# Reading a nanobody interface on a TfoX/Sxy family protein, one mutant at a time

The residue to notice first on this target is a lysine. It stands on a strand, the only charged side chain in the strand part of a site that is otherwise mostly greasy and aromatic, with a second lysine in the loop just beyond it. Any binder that settles here has to deal with both characters at once: positive charge on one side, oily surface on the other.

The target is a TfoX/Sxy family protein from Rhodobacterales, and the sequence shown may be only one domain of it. The binder is a nanobody. No laboratory affinity measurements support anything below: the structures and the binding outcomes are all computed.

Target sequence: MFGGLAIYADGNIFALLMGSGNLMLKAKGDLAQALQDEGCTQFTYNTKSKIPTAMPYWTLPDAAMDDHELACGWARGSLRQNS

Starting nanobody: QVQLVESGGALVQPGGSLRLSCAASGFTSIPSEIRWYRQAPGKEREWVAGMLPFLGETSYEDSVKGRFTISRDDARNTVYLQMNSLKPEDTAVYYCNVDYYGDYWGQGTQVTVSS

A model of the two together, with the target as the first chain:
Amino acid sequence: MFGGLAIYADGNIFALLMGSGNLMLKAKGDLAQALQDEGCTQFTYNTKSKIPTAMPYWTLPDAAMDDHELACGWARGSLRQNS
Amino acid sequence: QVQLVESGGALVQPGGSLRLSCAASGFTSIPSEIRWYRQAPGKEREWVAGMLPFLGETSYEDSVKGRFTISRDDARNTVYLQMNSLKPEDTAVYYCNVDYYGDYWGQGTQVTVSS
């Protein structure tokens, strides 16, 4: 079974905490493109048909893992997009 | 082509129960999110319940929490909304919504709760 937790603000999901401990940020459109431009990876989910399905969740940039202000900036972007 | 068809709406007395169904077709992979919305006459459409099928996570609007349950039957490609302890303020057209490379909506099914 896939493991993870959804993280909400005011009833709107903006992030996943994966069973591995990795944080993934919900992002679509321009925000997803910005994360992709930073070299971030989009989450894919394998169904029983074994066709990977791209989900709107992305890793954070490495710089944000070492800088709480950068991490908060990305998270605020997701909150604005997904509320 | 992706299609969502709601059913199960009816006239019921206060305190009653209904189960709404949303039959989905045309999906080639699991959607990222499934939701129920409702719209009462003269009001804006409002979110009622949601689910992340790949995680099994569910969420509910405060006024329905503990009374409504969203669920999914993978084999039938169908989503359900079990509605218990119905109140007149639950009267609305109920819509199924799926996030799958864009938003898809059903036609709605009318629920009326009245003595």

Numbering simply runs along each chain as shown, so it won't match the usual antibody schemes.

The lysine is the target's Lys26, and its partner is Lys28. In the starting model the binder's Glu33 (CDR1) pairs with Lys26 and Asp99 (CDR3) pairs with Lys28, while the binder's Arg35 sits near Lys26 with the same charge. CDR2 covers the greasy part: Leu52 on the target's Ile13, Leu55 on Phe2 and Gly4, and Phe54 among Leu16, Phe43, Tyr45, Met55 and Tyr57. Each mutant below is compared with the baseline, meaning the best design so far.

## 1. p.Phe54Trp

This substitution sits at the tip of CDR2. The old phenylalanine packs against the target's Leu16, Phe43, Tyr45, Met55 and Tyr57, a pocket with three aromatic rings. Tryptophan keeps the aromatic character and adds size.

Benchmarked against the baseline, the p.Phe54Trp mutant is predicted to rank higher for binding, so it becomes the new baseline. Trp54 touches the same five residues, and the neighboring Leu55 also picks up the target's Gly3. The likely reason is that a larger aromatic surface fills the same pocket more fully.

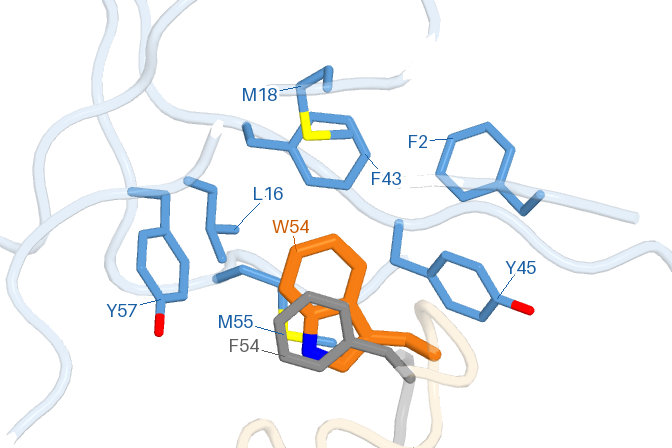
p.Phe54Trp, with the old side chain in gray, the new one in orange and target residues including Leu16, Phe43, Tyr45, Met55 and Tyr57 in blue. Throughout, dashed lines are the polar contacts of just the one model drawn; the text counts only contacts that most of the models share.

## 2. p.Thr28Phe, p.Ser29Gly and p.Asp99Glu

Two substitutions fall in CDR1 and one in CDR3. Thr28 has no steady contact with the target. Ser29 packs on the target's Thr53 and hydrogen-bonds to it. Asp99 holds a salt bridge with Lys28.

With all three in place, interaction with the target is predicted to be favored, and the trio is carried forward. Phe28 now packs on the target's Ile51, with a backbone-to-backbone hydrogen bond there too. Gly29 keeps only light contact with Lys50, Ile51 and Thr53, so the serine's bond is gone. Glu99 pairs with Lys26 in place of Lys28, and the binder's Tyr100 and Tyr101 settle on Thr53 and Ala54. One cost appears: the binder's Arg72 comes near Lys50, like charge to like. The new greasy contact at Ile51 probably helps, but the trio arrives together and no single member can claim the gain.

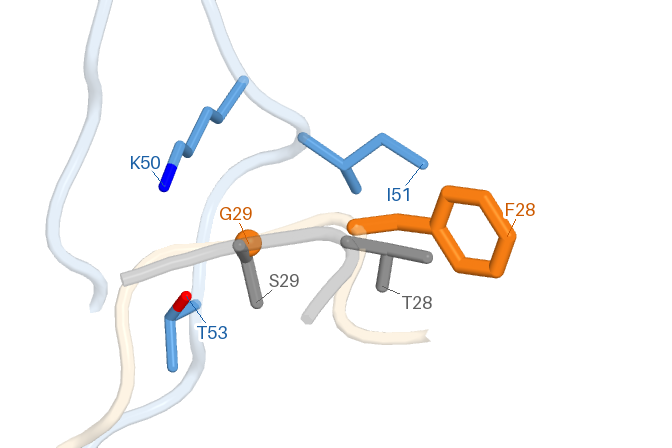
p.Thr28Phe and p.Ser29Gly beside the target's Lys50, Ile51 and Thr53.

## 3. p.Tyr101Ser

Tyr101, in CDR3, packs on the target's Thr53 and Ala54, and its side chain hydrogen-bonds to the backbone of Ala54. Serine keeps a hydroxyl but gives up the ring.

The predicted effect of p.Tyr101Ser is unfavorable for binding, and the baseline stands. Ser101 has no steady contact with the target. Losses spread to neighbors as well: Phe28 and Ile30 lose their backbone hydrogen bonds to Ile51 and Thr53, and Tyr100 comes off Thr53. Serine is probably just too small to cover this loop.

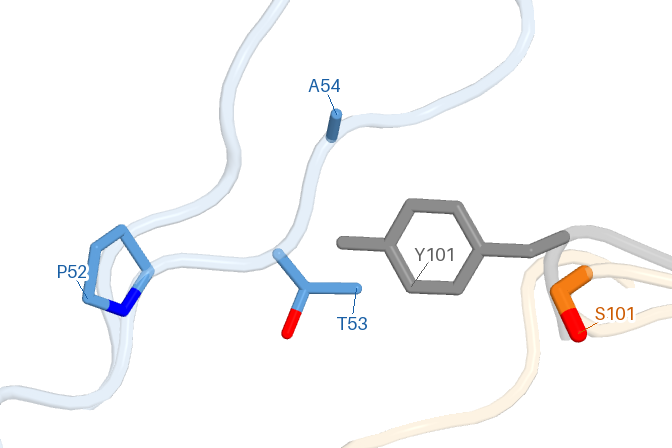
p.Tyr101Ser beside the target's Pro52, Thr53 and Ala54.

## 4. p.Ser32Leu and p.Thr58Glu

Ser32 (CDR1) packs on the target's Pro56. Thr58 (CDR2) has no steady contact with the target. One substitution adds grease next to a proline; the other adds a negative charge.

Benchmarked against the baseline, this double mutant is predicted to rank far lower for binding, so neither change is kept. Leu32 actually gains contact, packing on Met55 as well as Pro56, and Glu58 still touches nothing steadily. But the whole binder shifts in the model, and Phe28 loses its hold on Ile51. The bulk of leucine may be what pushes the binder out of place, though the pair can't be separated here.

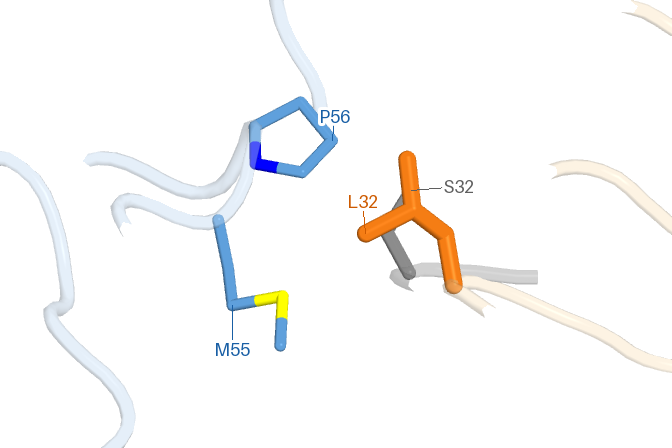
p.Ser32Leu beside the target's Met55 and Pro56.

## 5. p.Trp54His, p.Leu55Ser and p.Ser59Lys

All three are in CDR2. Trp54 packs in its pocket, which in this baseline includes the target's Phe2 as well as Leu16, Phe43, Tyr45, Met55 and Tyr57. Leu55 packs on Phe2, and Ser59 packs on Tyr8.

Under this triple mutant, interaction with the target is predicted to be strongly disfavored, and the baseline stays. The model can't place the altered binder with confidence, so there are no new contacts to read. Two greasy side chains give way to more polar ones against an oily surface, which plausibly accounts for much of the loss.

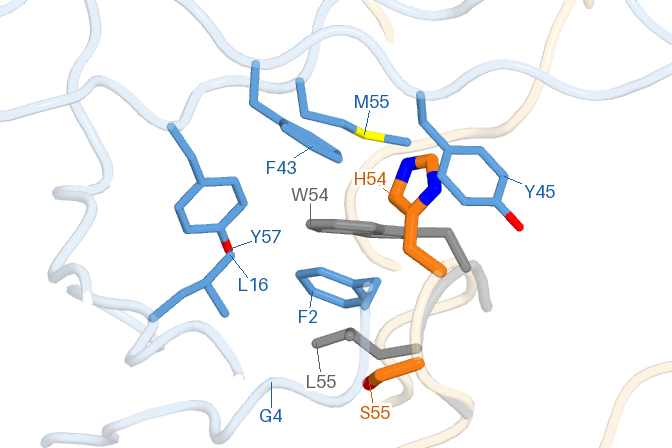
p.Trp54His and p.Leu55Ser laid onto the earlier design's pose, near the target's Phe2, Gly4, Leu16, Phe43, Tyr45, Met55 and Tyr57.

## 6. p.Arg35Asp and p.Leu55Phe

Arg35 (CDR1) sits near the target's Lys26, positive beside positive, so an aspartate looks tempting on paper. Leu55 packs on Phe2, and phenylalanine would be a larger greasy replacement.

The computed effect of the pair is highly unfavorable for binding, and neither substitution is adopted. Again the model offers no trustworthy placement, so the contacts can't explain the result. All it shows is that repairing a like-charge pair on paper doesn't guarantee a gain, at least in this company.

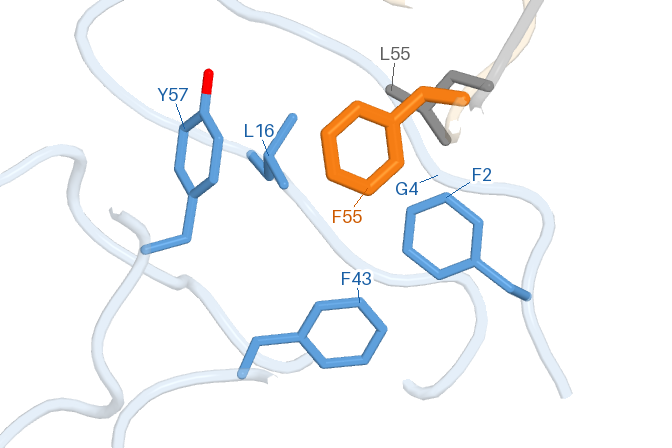
p.Leu55Phe laid onto the earlier design's pose, near the target's Phe2, Gly4, Leu16, Phe43 and Tyr57.

## 7. p.Glu57Ala and p.Ser59Glu

In effect, a negative charge moves two places along CDR2. Glu57 makes only slight contact with the target's Gly4, Leu5, Ala6 and Tyr8. Ser59 packs on Tyr8.

Benchmarked against the baseline, the double mutant is predicted to rank higher for binding, and both substitutions are carried forward. Ala57 stays lightly against Gly4 and Ala6, and Glu59 still packs on Tyr8. Around them, Glu33 now also packs on Ile13, the framework residue Trp47 reaches Tyr8, and Leu52 reaches Leu16. A small neutral side chain probably suits the uncharged patch around Gly4 and Ala6 better than a glutamate does, but the two changes are not tested apart.

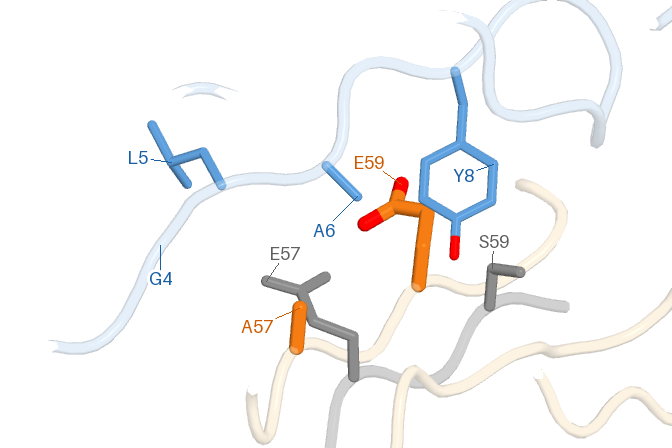
p.Glu57Ala and p.Ser59Glu beside the target's Gly4, Leu5, Ala6 and Tyr8.

## 8. p.Glu99Phe

In the new baseline, Glu99 of CDR3 forms salt bridges with both Lys26 and Lys28. Phenylalanine swaps that charge for a greasy ring.

Under p.Glu99Phe, interaction with the target is predicted to be strongly disfavored, and the glutamate stays. Phe99 packs on Lys28 and Pro56, so it isn't idle, but both salt bridges are gone and Leu52 loses Leu16. With no other substitution involved, the inference is fairly clean: two lysines want a negative partner here.

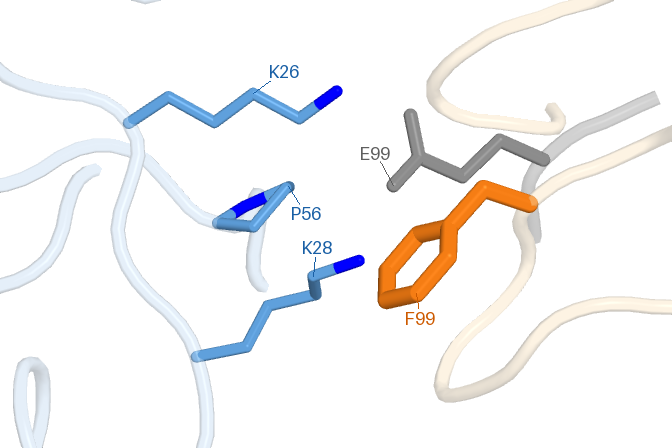
p.Glu99Phe beside the target's Lys26, Lys28 and Pro56.

## 9. p.Ile30Pro and p.Glu59Ser

Ile30 (CDR1) packs on the target's Tyr45, and its backbone hydrogen-bonds to Thr53. Glu59 packs on Tyr8; serine is what stood there originally.

The predicted effect of this pair is unfavorable for binding, and the baseline holds. Pro30 packs on Tyr45 and Thr47 but no longer has the backbone bond to Thr53, and Ser59 still packs on Tyr8. Nearby, Phe28 comes off Ile51 and Tyr100 off Thr53. The weakened grip on the Ile51 to Thr53 stretch may be the cause, though the loss of charge at 59 can't be ruled out.

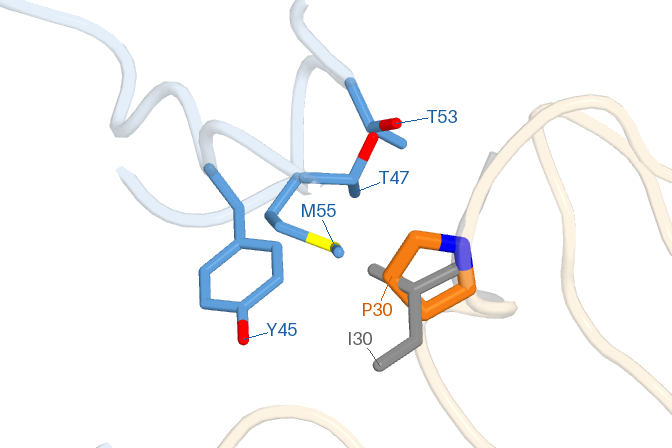
p.Ile30Pro beside the target's Tyr45, Thr47, Thr53 and Met55.

## 10. p.Ile30His, p.Gly50Phe and p.Ala57Glu

Ile30 has the contacts just described. Gly50 (CDR2) lies lightly against the target's Tyr8, and Ala57 lightly against Gly4 and Ala6. This mutant puts larger side chains at all three positions.

Benchmarked against the baseline, it is predicted to rank far lower for binding, and nothing is kept. Oddly, the contacts multiply. His30 packs on Tyr45, Thr47, Lys50 and Thr53, hydrogen-bonds to Thr47 and keeps the backbone bond to Thr53. Phe50 packs on Tyr8, Gly11 and Ile13, while Glu57 adds Tyr8 to its light contacts. Arg35 and Glu59 gain hydrogen bonds, to the backbone of Gly11 and to Tyr8. Against that, Trp47 loses Tyr8 and Leu52 loses Leu16. The contacts don't explain so large a drop.

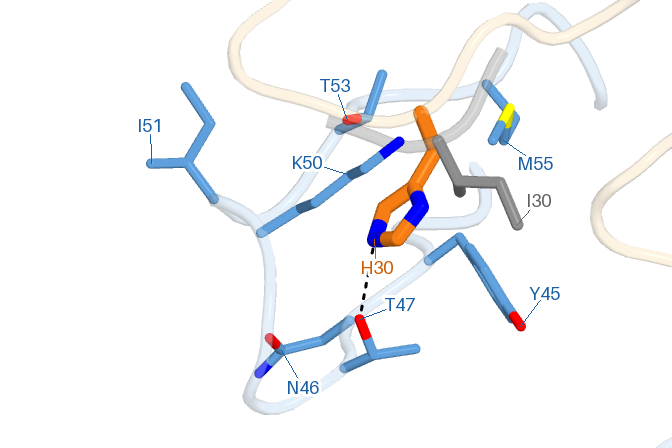
p.Ile30His near the target's Tyr45, Asn46, Thr47, Lys50, Ile51, Thr53 and Met55.

## 11. p.Trp54Phe, p.Glu59Ser and p.Glu99Asp

Each substitution restores a residue from the starting design. Trp54 packs on Leu16, Phe43, Tyr45, Met55 and Tyr57; Glu59 packs on Tyr8; Glu99 bridges to Lys26 and Lys28.

With all three reversed, interaction with the target is predicted to be disfavored, and the baseline stays. Phe54 still sits in the pocket and even touches Phe2. Ser59 loses steady contact, and Asp99 pairs with Lys28 alone. Glu33 comes off Ile13, and Trp47 off Tyr8 and Gly11. Aspartate is shorter than glutamate, which may be why it serves only one lysine, but the blame is shared among three changes.

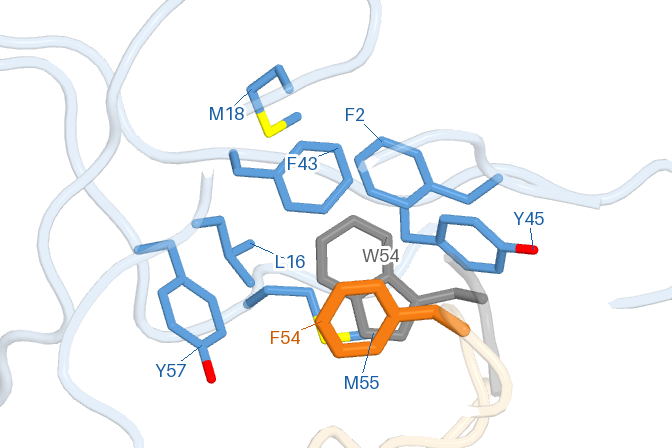
p.Trp54Phe in the pocket formed by the target's Phe2, Leu16, Met18, Phe43, Tyr45, Met55 and Tyr57.

## 12. p.Trp54Tyr

Here the pocket residue changes alone. Trp54 has its usual five partners, and tyrosine is still aromatic, though smaller and tipped with a hydroxyl.

The predicted effect of p.Trp54Tyr is highly unfavorable for binding, so tryptophan stays. Tyr54 keeps Phe43, Tyr45 and Met55 but loses Leu16 and Tyr57, and Leu55 next door loses Gly4. Being aromatic is evidently not enough in the model; the smaller, more polar side chain probably leaves the greasy pocket underfilled.

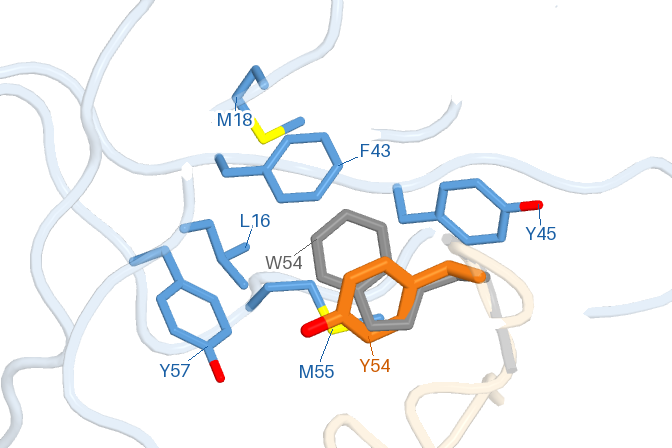
p.Trp54Tyr in the pocket formed by the target's Leu16, Met18, Phe43, Tyr45, Met55 and Tyr57.

## 13. p.Gly29Ala

Gly29, in CDR1, makes only light contact with the target's Ile51 and Thr53. Alanine adds a single methyl group.

Benchmarked against the baseline, the p.Gly29Ala mutant is predicted to rank lower for binding, and glycine is retained. Ala29 packs on Thr53, a gain for that residue by itself. Its neighbors pay: Phe28 comes off Ile51, Ile30 loses its backbone bond to Thr53, and Tyr100 leaves Thr53. Even one methyl may be too much bulk at this spot.

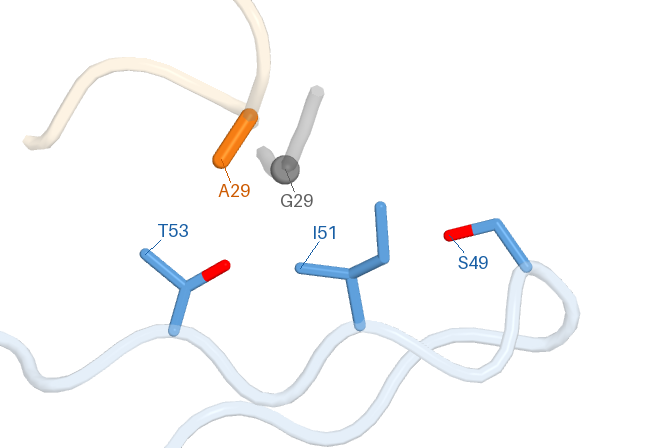
p.Gly29Ala beside the target's Ser49, Ile51 and Thr53.

## 14. p.Trp54Leu and p.Ala57Ser

Trp54 fills its aromatic pocket, and Ala57 rests lightly on Gly4 and Ala6. Leucine is greasy but has no ring; serine is small and slightly polar.

Under this double mutant, interaction with the target is predicted to be strongly disfavored, and neither change is carried forward. The model gives no reliable placement for either new residue. The loss of a large aromatic side chain at 54 is the likelier culprit, although the serine is not tested by itself.

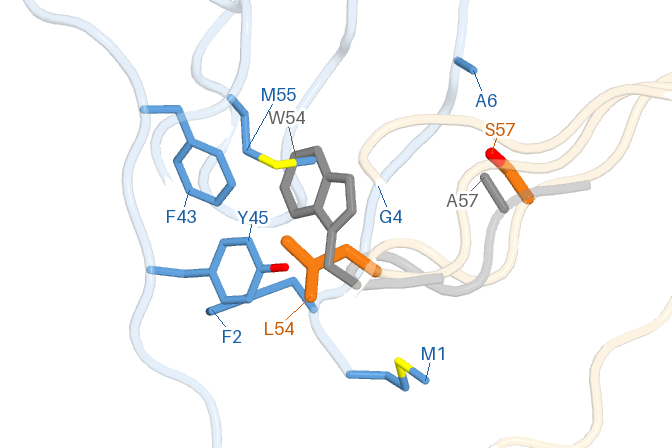
p.Trp54Leu and p.Ala57Ser near the target's Met1, Phe2, Gly4, Ala6, Phe43, Tyr45 and Met55.

## 15. p.Phe28Asn, p.Leu52Thr and p.Leu55Trp

Phe28 packs on the target's Ile51, Leu52 on Ile13 and Leu16, and Leu55 on Gly3, Gly4, Leu16 and Met18. Two greasy residues become polar, and the third becomes much larger.

The computed effect of the trio is highly unfavorable for binding, and the baseline is unchanged. Asn28 and Thr52 are left with only light contacts. Trp55 packs on Leu16, Met18, Phe43, Met55 and Tyr57 but gives up the two glycines. Polar side chains against greasy partners probably cost more than the new tryptophan returns.

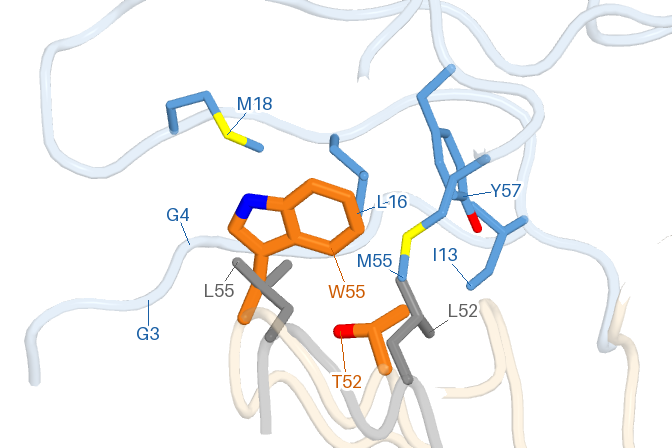
p.Leu55Trp and p.Leu52Thr near the target's Gly3, Gly4, Ile13, Leu16, Met18, Met55 and Tyr57.

## 16. p.Phe28Tyr and p.Glu33Ile

Phe28 packs on Ile51. Glu33 (CDR1) does two jobs, packing on Ile13 and forming a salt bridge with Lys26. Isoleucine could manage only the first.

Benchmarked against the baseline, the pair is predicted to rank far lower for binding, and both original residues stay. No confident placement emerges. Removing the negative charge that faces Lys26 is a reasonable suspect, with the added hydroxyl at 28 as a possible accomplice.

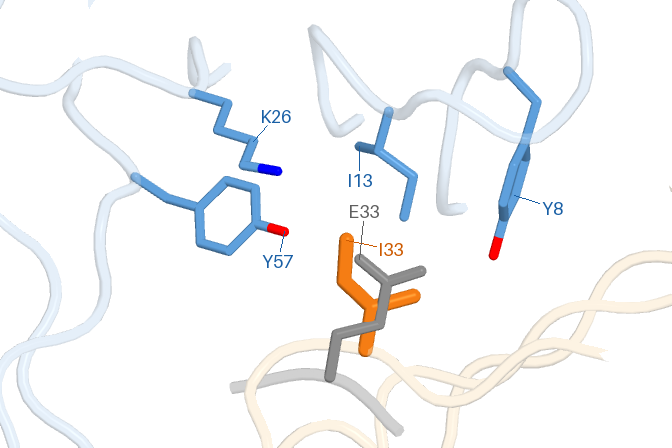
p.Glu33Ile beside the target's Tyr8, Ile13, Lys26 and Tyr57.

## 17. p.Ser32Val

Ser32 packs on the target's Pro56. Valine is greasier and somewhat larger, and this time position 32 changes alone.

With p.Ser32Val, interaction with the target is predicted to be disfavored, and serine remains. Val32 packs on both Met55 and Pro56, so its own contacts improve. Elsewhere, Ile30 loses its backbone bond to Thr53, Leu52 loses Leu16, and Tyr100 loses Thr53. The extra bulk probably disturbs better contacts around it.

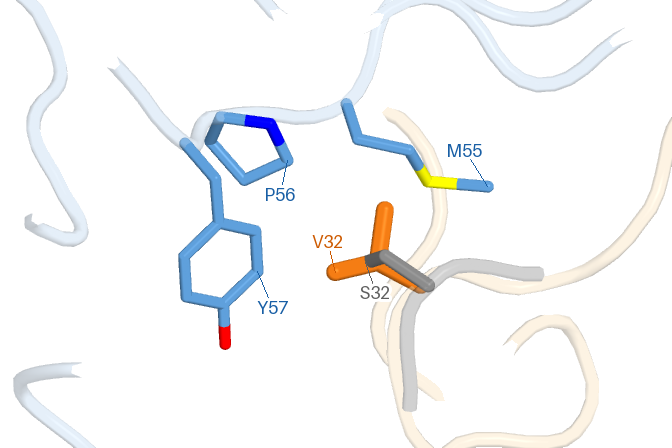
p.Ser32Val beside the target's Met55, Pro56 and Tyr57.

## 18. p.Glu33Leu, p.Gly50Ile and p.Leu52Lys

Glu33 bridges to Lys26 and packs on Ile13, Gly50 lies lightly on Tyr8, and Leu52 packs on Ile13 and Leu16. The mutant removes a negative charge, adds bulk at a glycine and places a positive charge on a greasy patch.

The predicted effect is highly unfavorable for binding, and the baseline survives intact. The model finds no dependable placement. Losing a negative charge while gaining a positive one is a poor match for a site containing Lys26, which is probably part of the story.

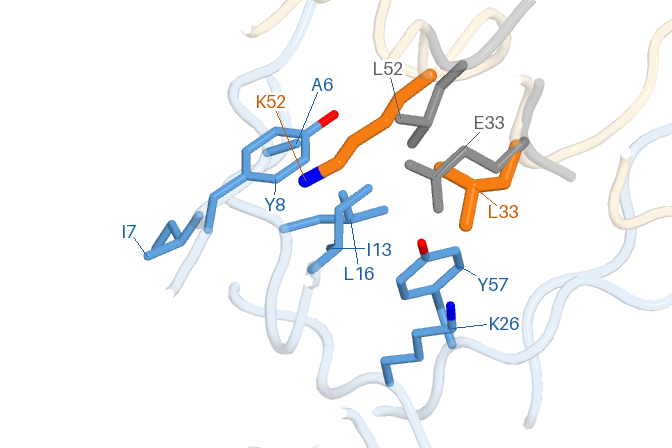
p.Leu52Lys and p.Glu33Leu laid onto the earlier design's pose, near the target's Ala6, Ile7, Tyr8, Ile13, Leu16, Lys26 and Tyr57.

## The best design

The overall best is the baseline set by the seventh mutant. It differs from the start by p.Thr28Phe, p.Ser29Gly, p.Phe54Trp, p.Glu57Ala, p.Ser59Glu and p.Asp99Glu, and it is predicted to bind far better than the starting nanobody.

Final sequence: QVQLVESGGALVQPGGSLRLSCAASGFFGIPSEIRWYRQAPGKEREWVAGMLPWLGATEYEDSVKGRFTISRDDARNTVYLQMNSLKPEDTAVYYCNVEYYGDYWGQGTQVTVSS

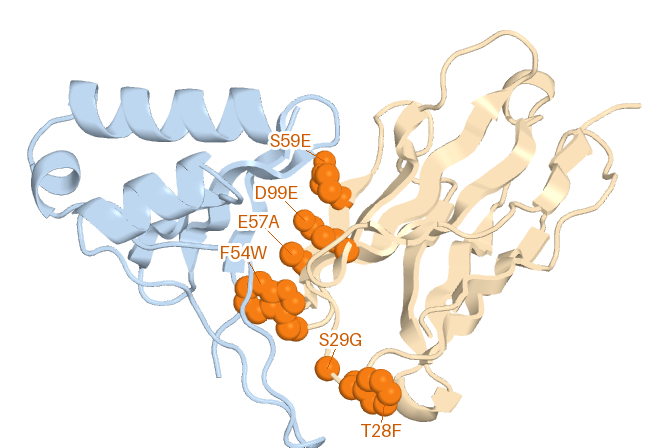
The whole final complex, with the target in pale blue, the binder in pale orange and the side chains that differ from the start as orange spheres.

## What this target wants from a binder

The predictions favor a large, greasy aromatic at binder position 54, facing Leu16, Phe43, Tyr45, Met55 and Tyr57. Tryptophan beats phenylalanine and tyrosine in single swaps; histidine and leucine also lose, though in company.

They favor negative charge toward Lys26 and Lys28. Glutamate at 99 is the firmest case, since phenylalanine alone there is costly. Glutamate at 33 looks similar, but its replacements were always combined with others.

Leucines at 52 and 55 appear to suit the greasy strand surface, and every replacement tried there loses, always alongside other changes. Tyrosine at 101 is worth keeping for the Thr53 and Ala54 loop. Phenylalanine at 28 and isoleucine at 30 look useful beside it, with less certainty.

Small residues matter too. Glycine at 29 and serine at 32 each do better than a slightly bulkier single replacement, and glycine at 50 may follow the same rule. Alanine at 57 and glutamate at 59 came in as a pair, so their separate worth is open.

What to avoid is polar or positively charged side chains against the greasy patch, and added bulk where CDR1 runs close to the target. Be wary, too, of judging a substitution by its own contacts: several losing mutants gain contacts at the changed residue while their neighbors let go.